# Side-chain replacements in a minibinder against a GAF domain-containing protein

A tyrosine in a helical stretch of the target, a GAF domain-containing protein, lies at the centre of the site where a 73-residue minibinder is modelled. All structures and changes in binding described here come from computation, and none has been measured.

Target sequence: MERPSDQLLDVVQEFGGDALRDVWLFDEHTSERVYVRADVAETISEEGLDVERFIDNERYGFVTRRTYESLYYADYGYTVRSLSSFELFRTFLGDEPLGVFVSFDPKEGCYDYNRLNDSIGSLVDELGATAFSISDENPEPV

Starting binder sequence: RTRRKPATDILVDQIKEILNDGNDEFLAAFLKNAAEYMSFTEEEVEEIKDALKDVDNRDVRFFIMVLYEKLKQ

Structure prediction before any mutation:
């Protein structure tokens, strides 16, 4: 049986193809490396990049999401960050502090992030958000 | 190594950014939710307090007080 994280990767790979850079699941304290393209992995290693600190920026999205929802009649959808070297898409799975972030190579046009979010949402509806929970009791969830 | 690291400097930067925007309602809600949904160690609360020591803002002072009260649990 294919794991929920593998099914998530299938959805994101179908969306981004060769432009897909990496996929991470994360909660308040930990993260799961679902996929990292070989050149991206090499850059992380060679530059000594602290991926966990990078993910911390997205973790505070749990707070920001609740802040917007508590102040307005609106439900959170997703966040996109357009950076010079990549675009980052992040959404949350269910009501738990559980998120996924994905990055793509920049391109001239726009990625259809609404469609990506719909695809991820459909998978979450099928499997349940808790299926993507990250076990912090198991060493090395990779 | 990918050990979890305290994100206190990121939180402080976000608080200062919201303060610079002047959105008092958003700041109060943000701090309330941060206190509710995030857990901080005593060391982290001290770091946050020190980093915000020059900020003259009622909601920030209340936030720090709430963080200390939660440590007593």

That tyrosine is the target's Tyr60. In the starting model, the binder's Ile10, Leu11, Gln14 and Met38 gather around it, and the backbone of Ala7 hydrogen-bonds to it. The binder's second helix covers the neighbouring target surface from Val63 to Leu71. Every replacement is made in the binder, and each round is compared with the parent sequence, meaning the best design up to that point.

Round 1. D9S ranks lower than the parent sequence. Asp9, in the binder's first helix, forms a salt bridge with the target's Arg53, whereas the serine variant has no reliable placement. Serine is short and uncharged, so the lost charge pairing is the likely cause. Asp9 stays.

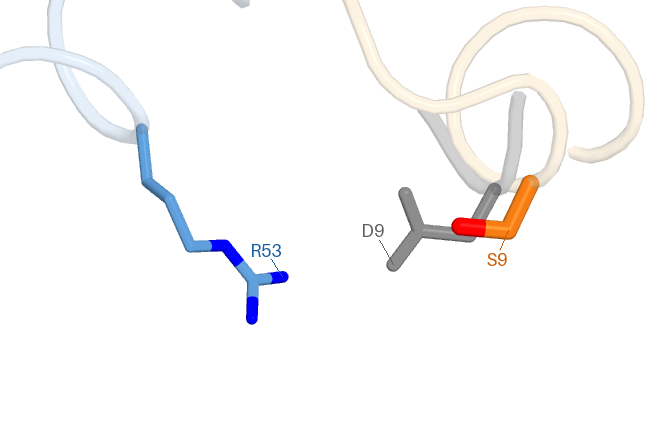
D9S beside the target's Arg53, with the old side chain gray, the new one orange and target residues blue. In every panel, a dashed line is a polar contact in that particular model; the text follows the consensus of the predictions, so the two can differ.

Round 2. With R3P, computed binding goes up. Arg3, in the binder's N-terminal loop, has no consistent partner, while proline rests against the target's His29. Its ring restricts the backbone and may help the loop settle against the target. Pro3 joins the parent sequence.

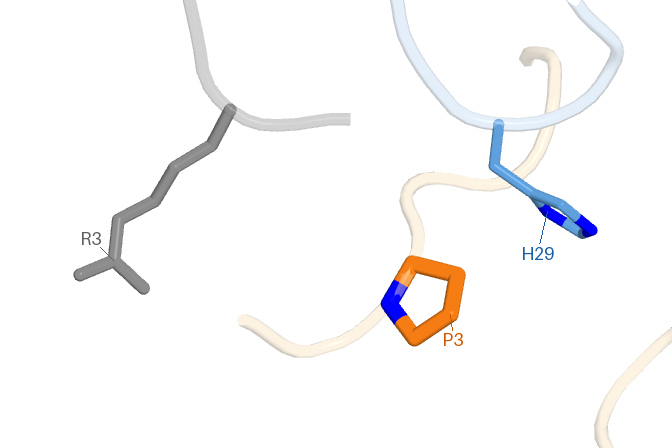
R3P and the target's His29, with the old binder superposed on the new pose.

Round 3. F30Y is predicted to improve binding. Phe30, in the second helix, touches the target's Val63; tyrosine keeps that contact and adds Thr64. The binder's Ser39 also gains a backbone hydrogen bond to the target's Glu28. A ring tipped with a hydroxyl plausibly suits this partly greasy, partly polar patch, although no hydrogen bond from the tyrosine appears. Tyr30 is kept.

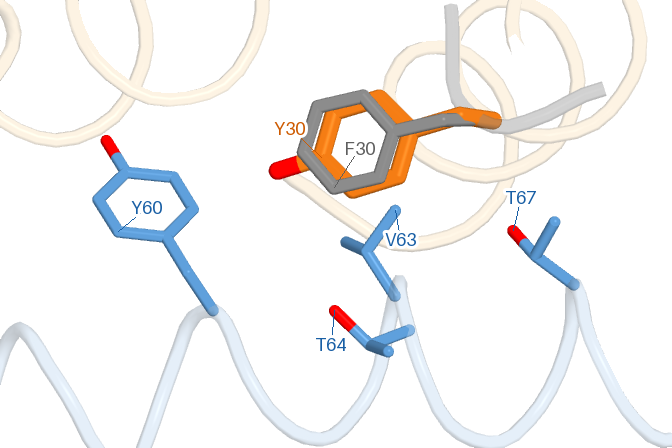
F30Y among the target's Tyr60, Val63, Thr64 and Thr67.

Round 4. Y37K sends computed binding sharply down. Tyr37, late in the second helix, lies against the target's Phe62 and Arg66, and the lysine variant cannot be placed with confidence. An aromatic ring can pack against both a phenyl ring and an arginine, while lysine probably loses that packing and brings like charges together. Tyr37 remains.

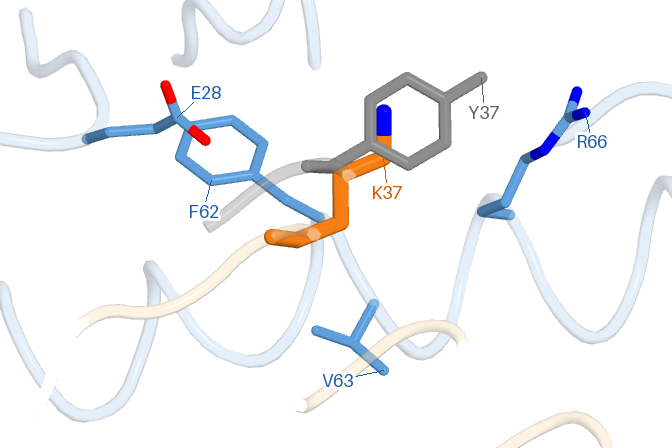
Y37K with the target's Glu28, Phe62, Val63 and Arg66.

Round 5. Y30L and S39E together rank far lower, and their complex is uncertain. Leucine removes the ring that covers the target's Val63 and Thr64. Glutamate puts a negative charge in the binder loop whose backbone bonds to the target's Glu28, itself acidic. Either could be responsible, and neither is kept.

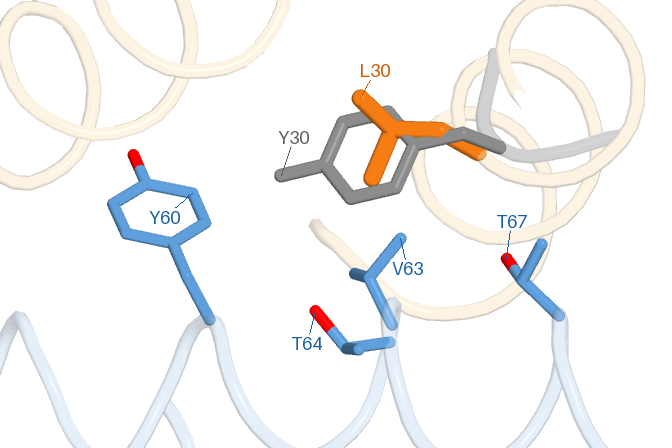
Y30L near the target's Tyr60, Val63, Thr64 and Thr67, with the variant superposed on the earlier pose.

Round 6. L19V, E25R and F40W go in together, and computed binding goes up. Position 19, in the first helix, makes no lasting target contact in either form. Arg25, in the second helix, touches the target's Leu71 as glutamate did, and Trp40, in a loop, only grazes the target's Tyr60, like the phenylalanine before it. These contacts do not explain the gain or single out one replacement. All three carry forward.

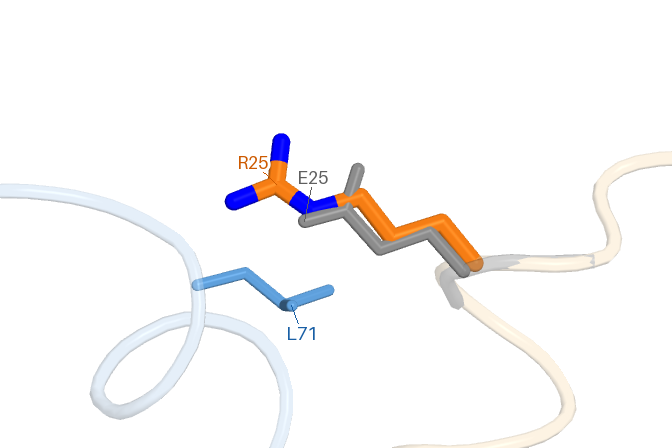
E25R next to the target's Leu71.

Round 7. P6R with S39Y is predicted to impair binding severely. The binder's Pro6, in the N-terminal loop, nestles against the target's Asp56, Arg59 and Tyr60, and its backbone hydrogen-bonds to Tyr60. Ser39 by now has no regular partner, and the variant yields no dependable pose. Arginine may loosen the loop and repel the target's Arg59, but the bulky tyrosine could also contribute. Both are dropped.

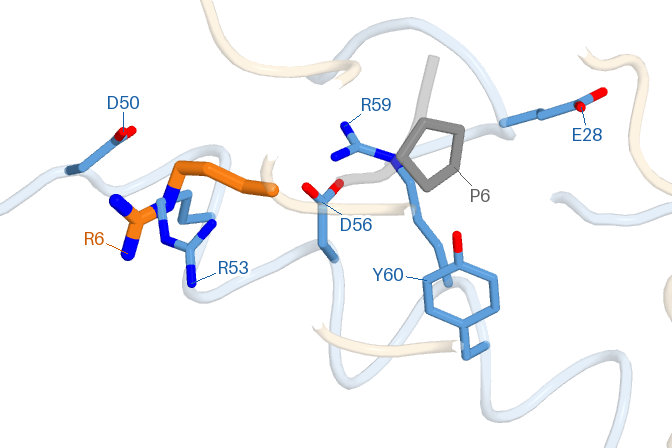
P6R with the target's Glu28, Asp50, Arg53, Asp56, Arg59 and Tyr60, the variant being overlaid on the earlier pose.

Round 8. M38Y ranks much lower. Met38, in the loop after the second helix, contacts the target's Tyr60. Tyrosine touches both Tyr60 and Val63, but the binder's Ile10 loses contact with the target's Asp56. The rigid ring may shift the binder where flexible methionine adapts, so a new local contact need not help the whole interface. Met38 is retained.

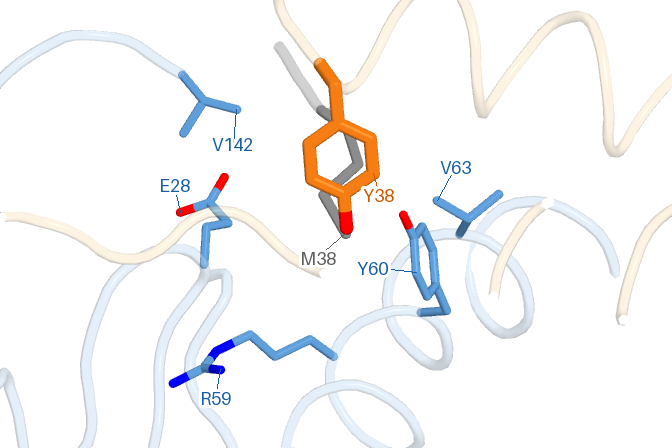
M38Y amid the target's Glu28, Arg59, Tyr60, Val63 and Val142.

Round 9. Under A7T, F26T and Y30M, computed binding goes down steeply. In the parent sequence, the backbone of Ala7 hydrogen-bonds to the target's Asp56 and Tyr60. Phe26, in the second helix, spans the target's Thr67, Tyr68 and Leu71, and Tyr30 covers Val63 and Thr64. The variant has no trustworthy pose. Losing both rings probably strips away much packing, though branched threonine could also distort the loop at position 7. None is adopted.

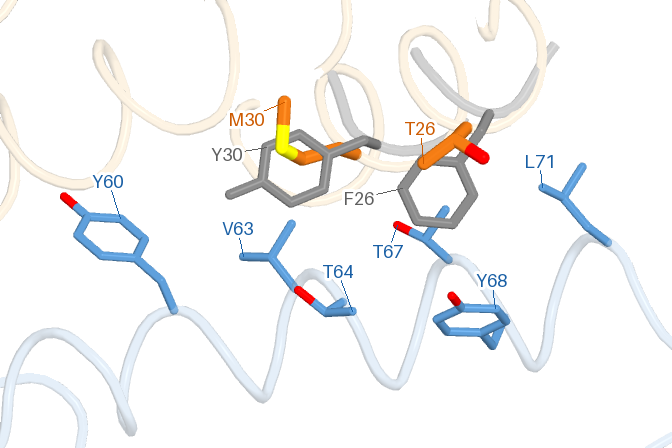
F26T and Y30M with the target's Tyr60, Val63, Thr64, Thr67, Tyr68 and Leu71, the variant being overlaid on the earlier pose.

Round 10. The combination of A7G, F26L and N33R ranks far lower, with no convincing bound arrangement. Glycine may loosen the backbone that bonds to the target's Asp56 and Tyr60, and leucine offers the target's Thr67, Tyr68 and Leu71 less surface than phenylalanine. Asn33, in the second helix, touches the target's Arg66, so arginine there risks repulsion. The effects cannot be separated, and the parent sequence stands.

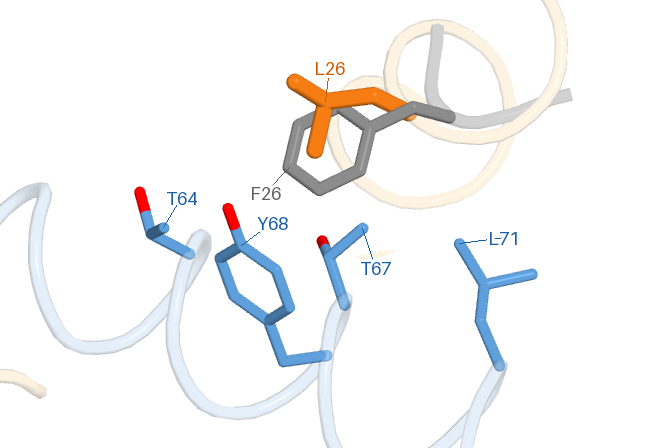
F26L against the target's Thr64, Thr67, Tyr68 and Leu71, with the variant set onto the earlier pose.

Round 11. Y37K, now on the updated parent sequence, is predicted to impair binding greatly. Here Tyr37 hydrogen-bonds to the target's Arg66 as well as packing against it and Phe62. The lysine variant again lacks a reliable pose, which strengthens the inference from round 4. Tyrosine stays.

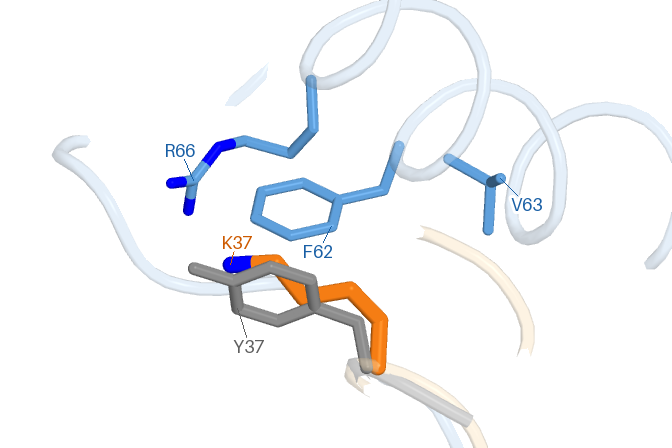
Y37K beside the target's Phe62, Val63 and Arg66, with the variant superposed on the earlier pose.

Round 12. P6K alone takes computed binding far down. Proline's packing against the target's Asp56, Arg59 and Tyr60, and its backbone bond to Tyr60, give way to an uncertain complex. As in round 7, a long, positive side chain displaces a compact ring, this time with no other change. Lost rigidity and repulsion from the target's Arg59 both fit. Pro6 is kept.

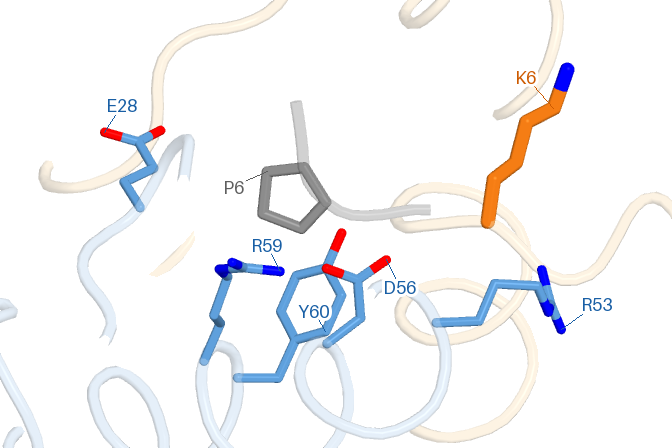
P6K near the target's Glu28, Arg53, Asp56, Arg59 and Tyr60, with the variant set onto the earlier pose.

Round 13. R1G plus A29V ranks higher. The binder's terminal Arg1 only brushes the target's Glu140, and glycine has no persistent contact. In the second helix, Ala29 touches the target's Leu71, while valine reaches Thr67 too. Elsewhere, Met38 gains the target's Arg59, and Pro6 loses Asp56 and Arg59. Fuller hydrophobic packing by valine is a plausible explanation, but it is not tested alone. Both replacements enter the parent sequence.

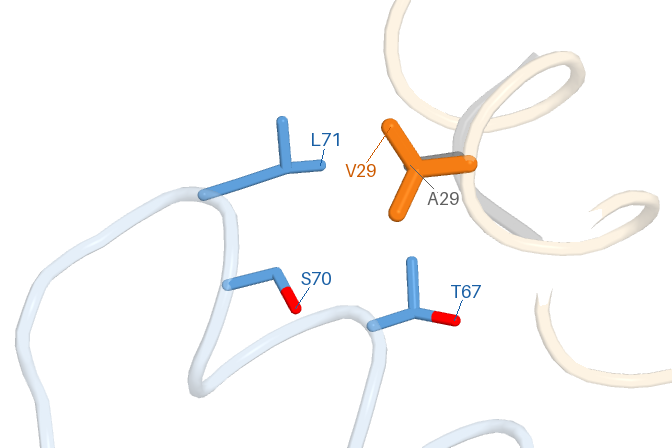
A29V with the target's Thr67, Ser70 and Leu71.

Round 14. A large fall in computed binding follows L11Q. Leu11, in the first helix, sits against the target's Tyr60, and the glutamine variant finds no well-defined position. A polar amide is probably a poor substitute for hydrocarbon beside this ring, and it may also unsettle the binder's own packing. Leu11 remains.

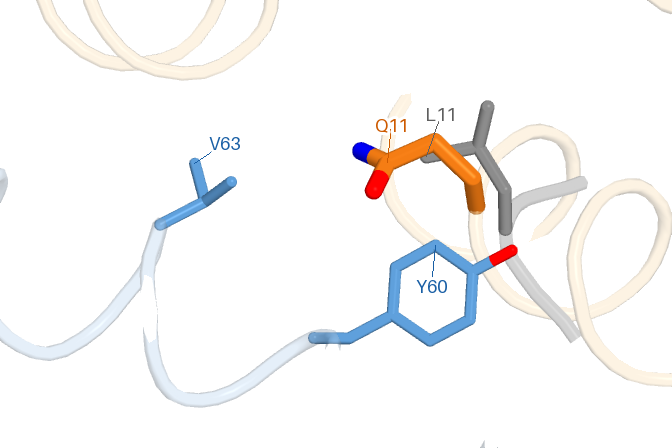
L11Q by the target's Tyr60 and Val63.

Round 15. N33L is predicted to impair binding markedly. Asn33 touches the target's Arg66 and now hydrogen-bonds to Thr67; with leucine, the placement becomes unreliable. Leucine is similar in size but its side chain cannot hydrogen-bond, which suggests that this spot needs a compact polar group. That reading also fits the arginine variant of round 10. Asn33 stays.

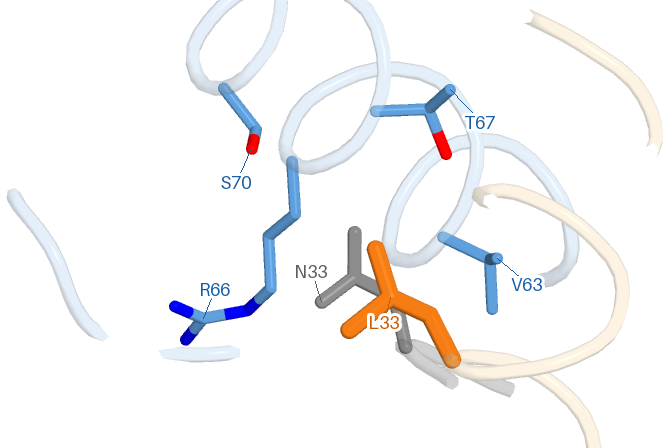
N33L among the target's Val63, Arg66, Thr67 and Ser70.

Round 16. R25M, A34R and Y37R, all in the second helix, rank well below the parent sequence and give no credible pose. Arg25 has only a glancing contact with the target's Leu71, so methionine has little to disrupt there. Arginine at 34 may crowd the target's Val63, which alanine fits against. At 37 it removes the ring from the target's Phe62 and Arg66 and adds positive charge, as lysine did. Their shares are unknown, and all three are discarded.

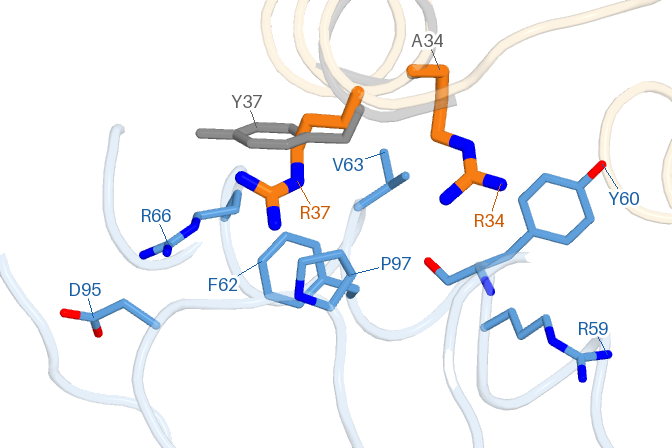
Y37R and A34R with the target's Arg59, Tyr60, Phe62, Val63, Arg66, Asp95 and Pro97, the variant being overlaid on the earlier pose.

The best design is the one from round 13, carrying R1G, R3P, L19V, E25R, A29V, F30Y and F40W. It ranks far higher than the start, and its interface is predicted with confidence.

Final binder sequence: GTPRKPATDILVDQIKEIVNDGNDRFLAVYLKNAAEYMSWTEEEVEEIKDALKDVDNRDVRFFIMVLYEKLKQ

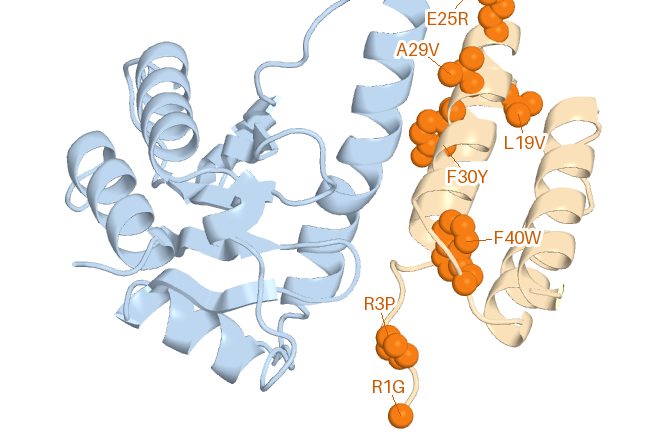
The whole final complex, with the target pale blue, the binder pale orange and side chains that differ from the start as orange spheres.

In this model, the target's His29 is met by the binder's Arg4 and Lys5 rather than Pro3. Arg4 also forms a salt bridge with the target's Asp56, though it lies near the like-charged Arg59.

The predictions favor a binder that surrounds the target's Tyr60 with nonpolar side chains, notably Pro6, Leu11 and flexible Met38, supported by Ile10 and Trp40, while the backbone at 6 and 7 supplies hydrogen bonds. They favor an acidic residue at binder position 9 opposite the target's Arg53. Along the second helix, they favor tyrosine at 30 over the target's Val63 and Thr64, tyrosine at 37 against Phe62 and Arg66, and a small polar residue at 33 for Thr67. Phenylalanine at 26, valine at 29 and alanine at 34 complete the packing, though their support comes from combined replacements. The choices to avoid, by these predictions, are positive side chains at 6 and 37, loss of the charge at 9, a polar residue at 11, a hydrophobic one at 33 and a bulky ring at 38.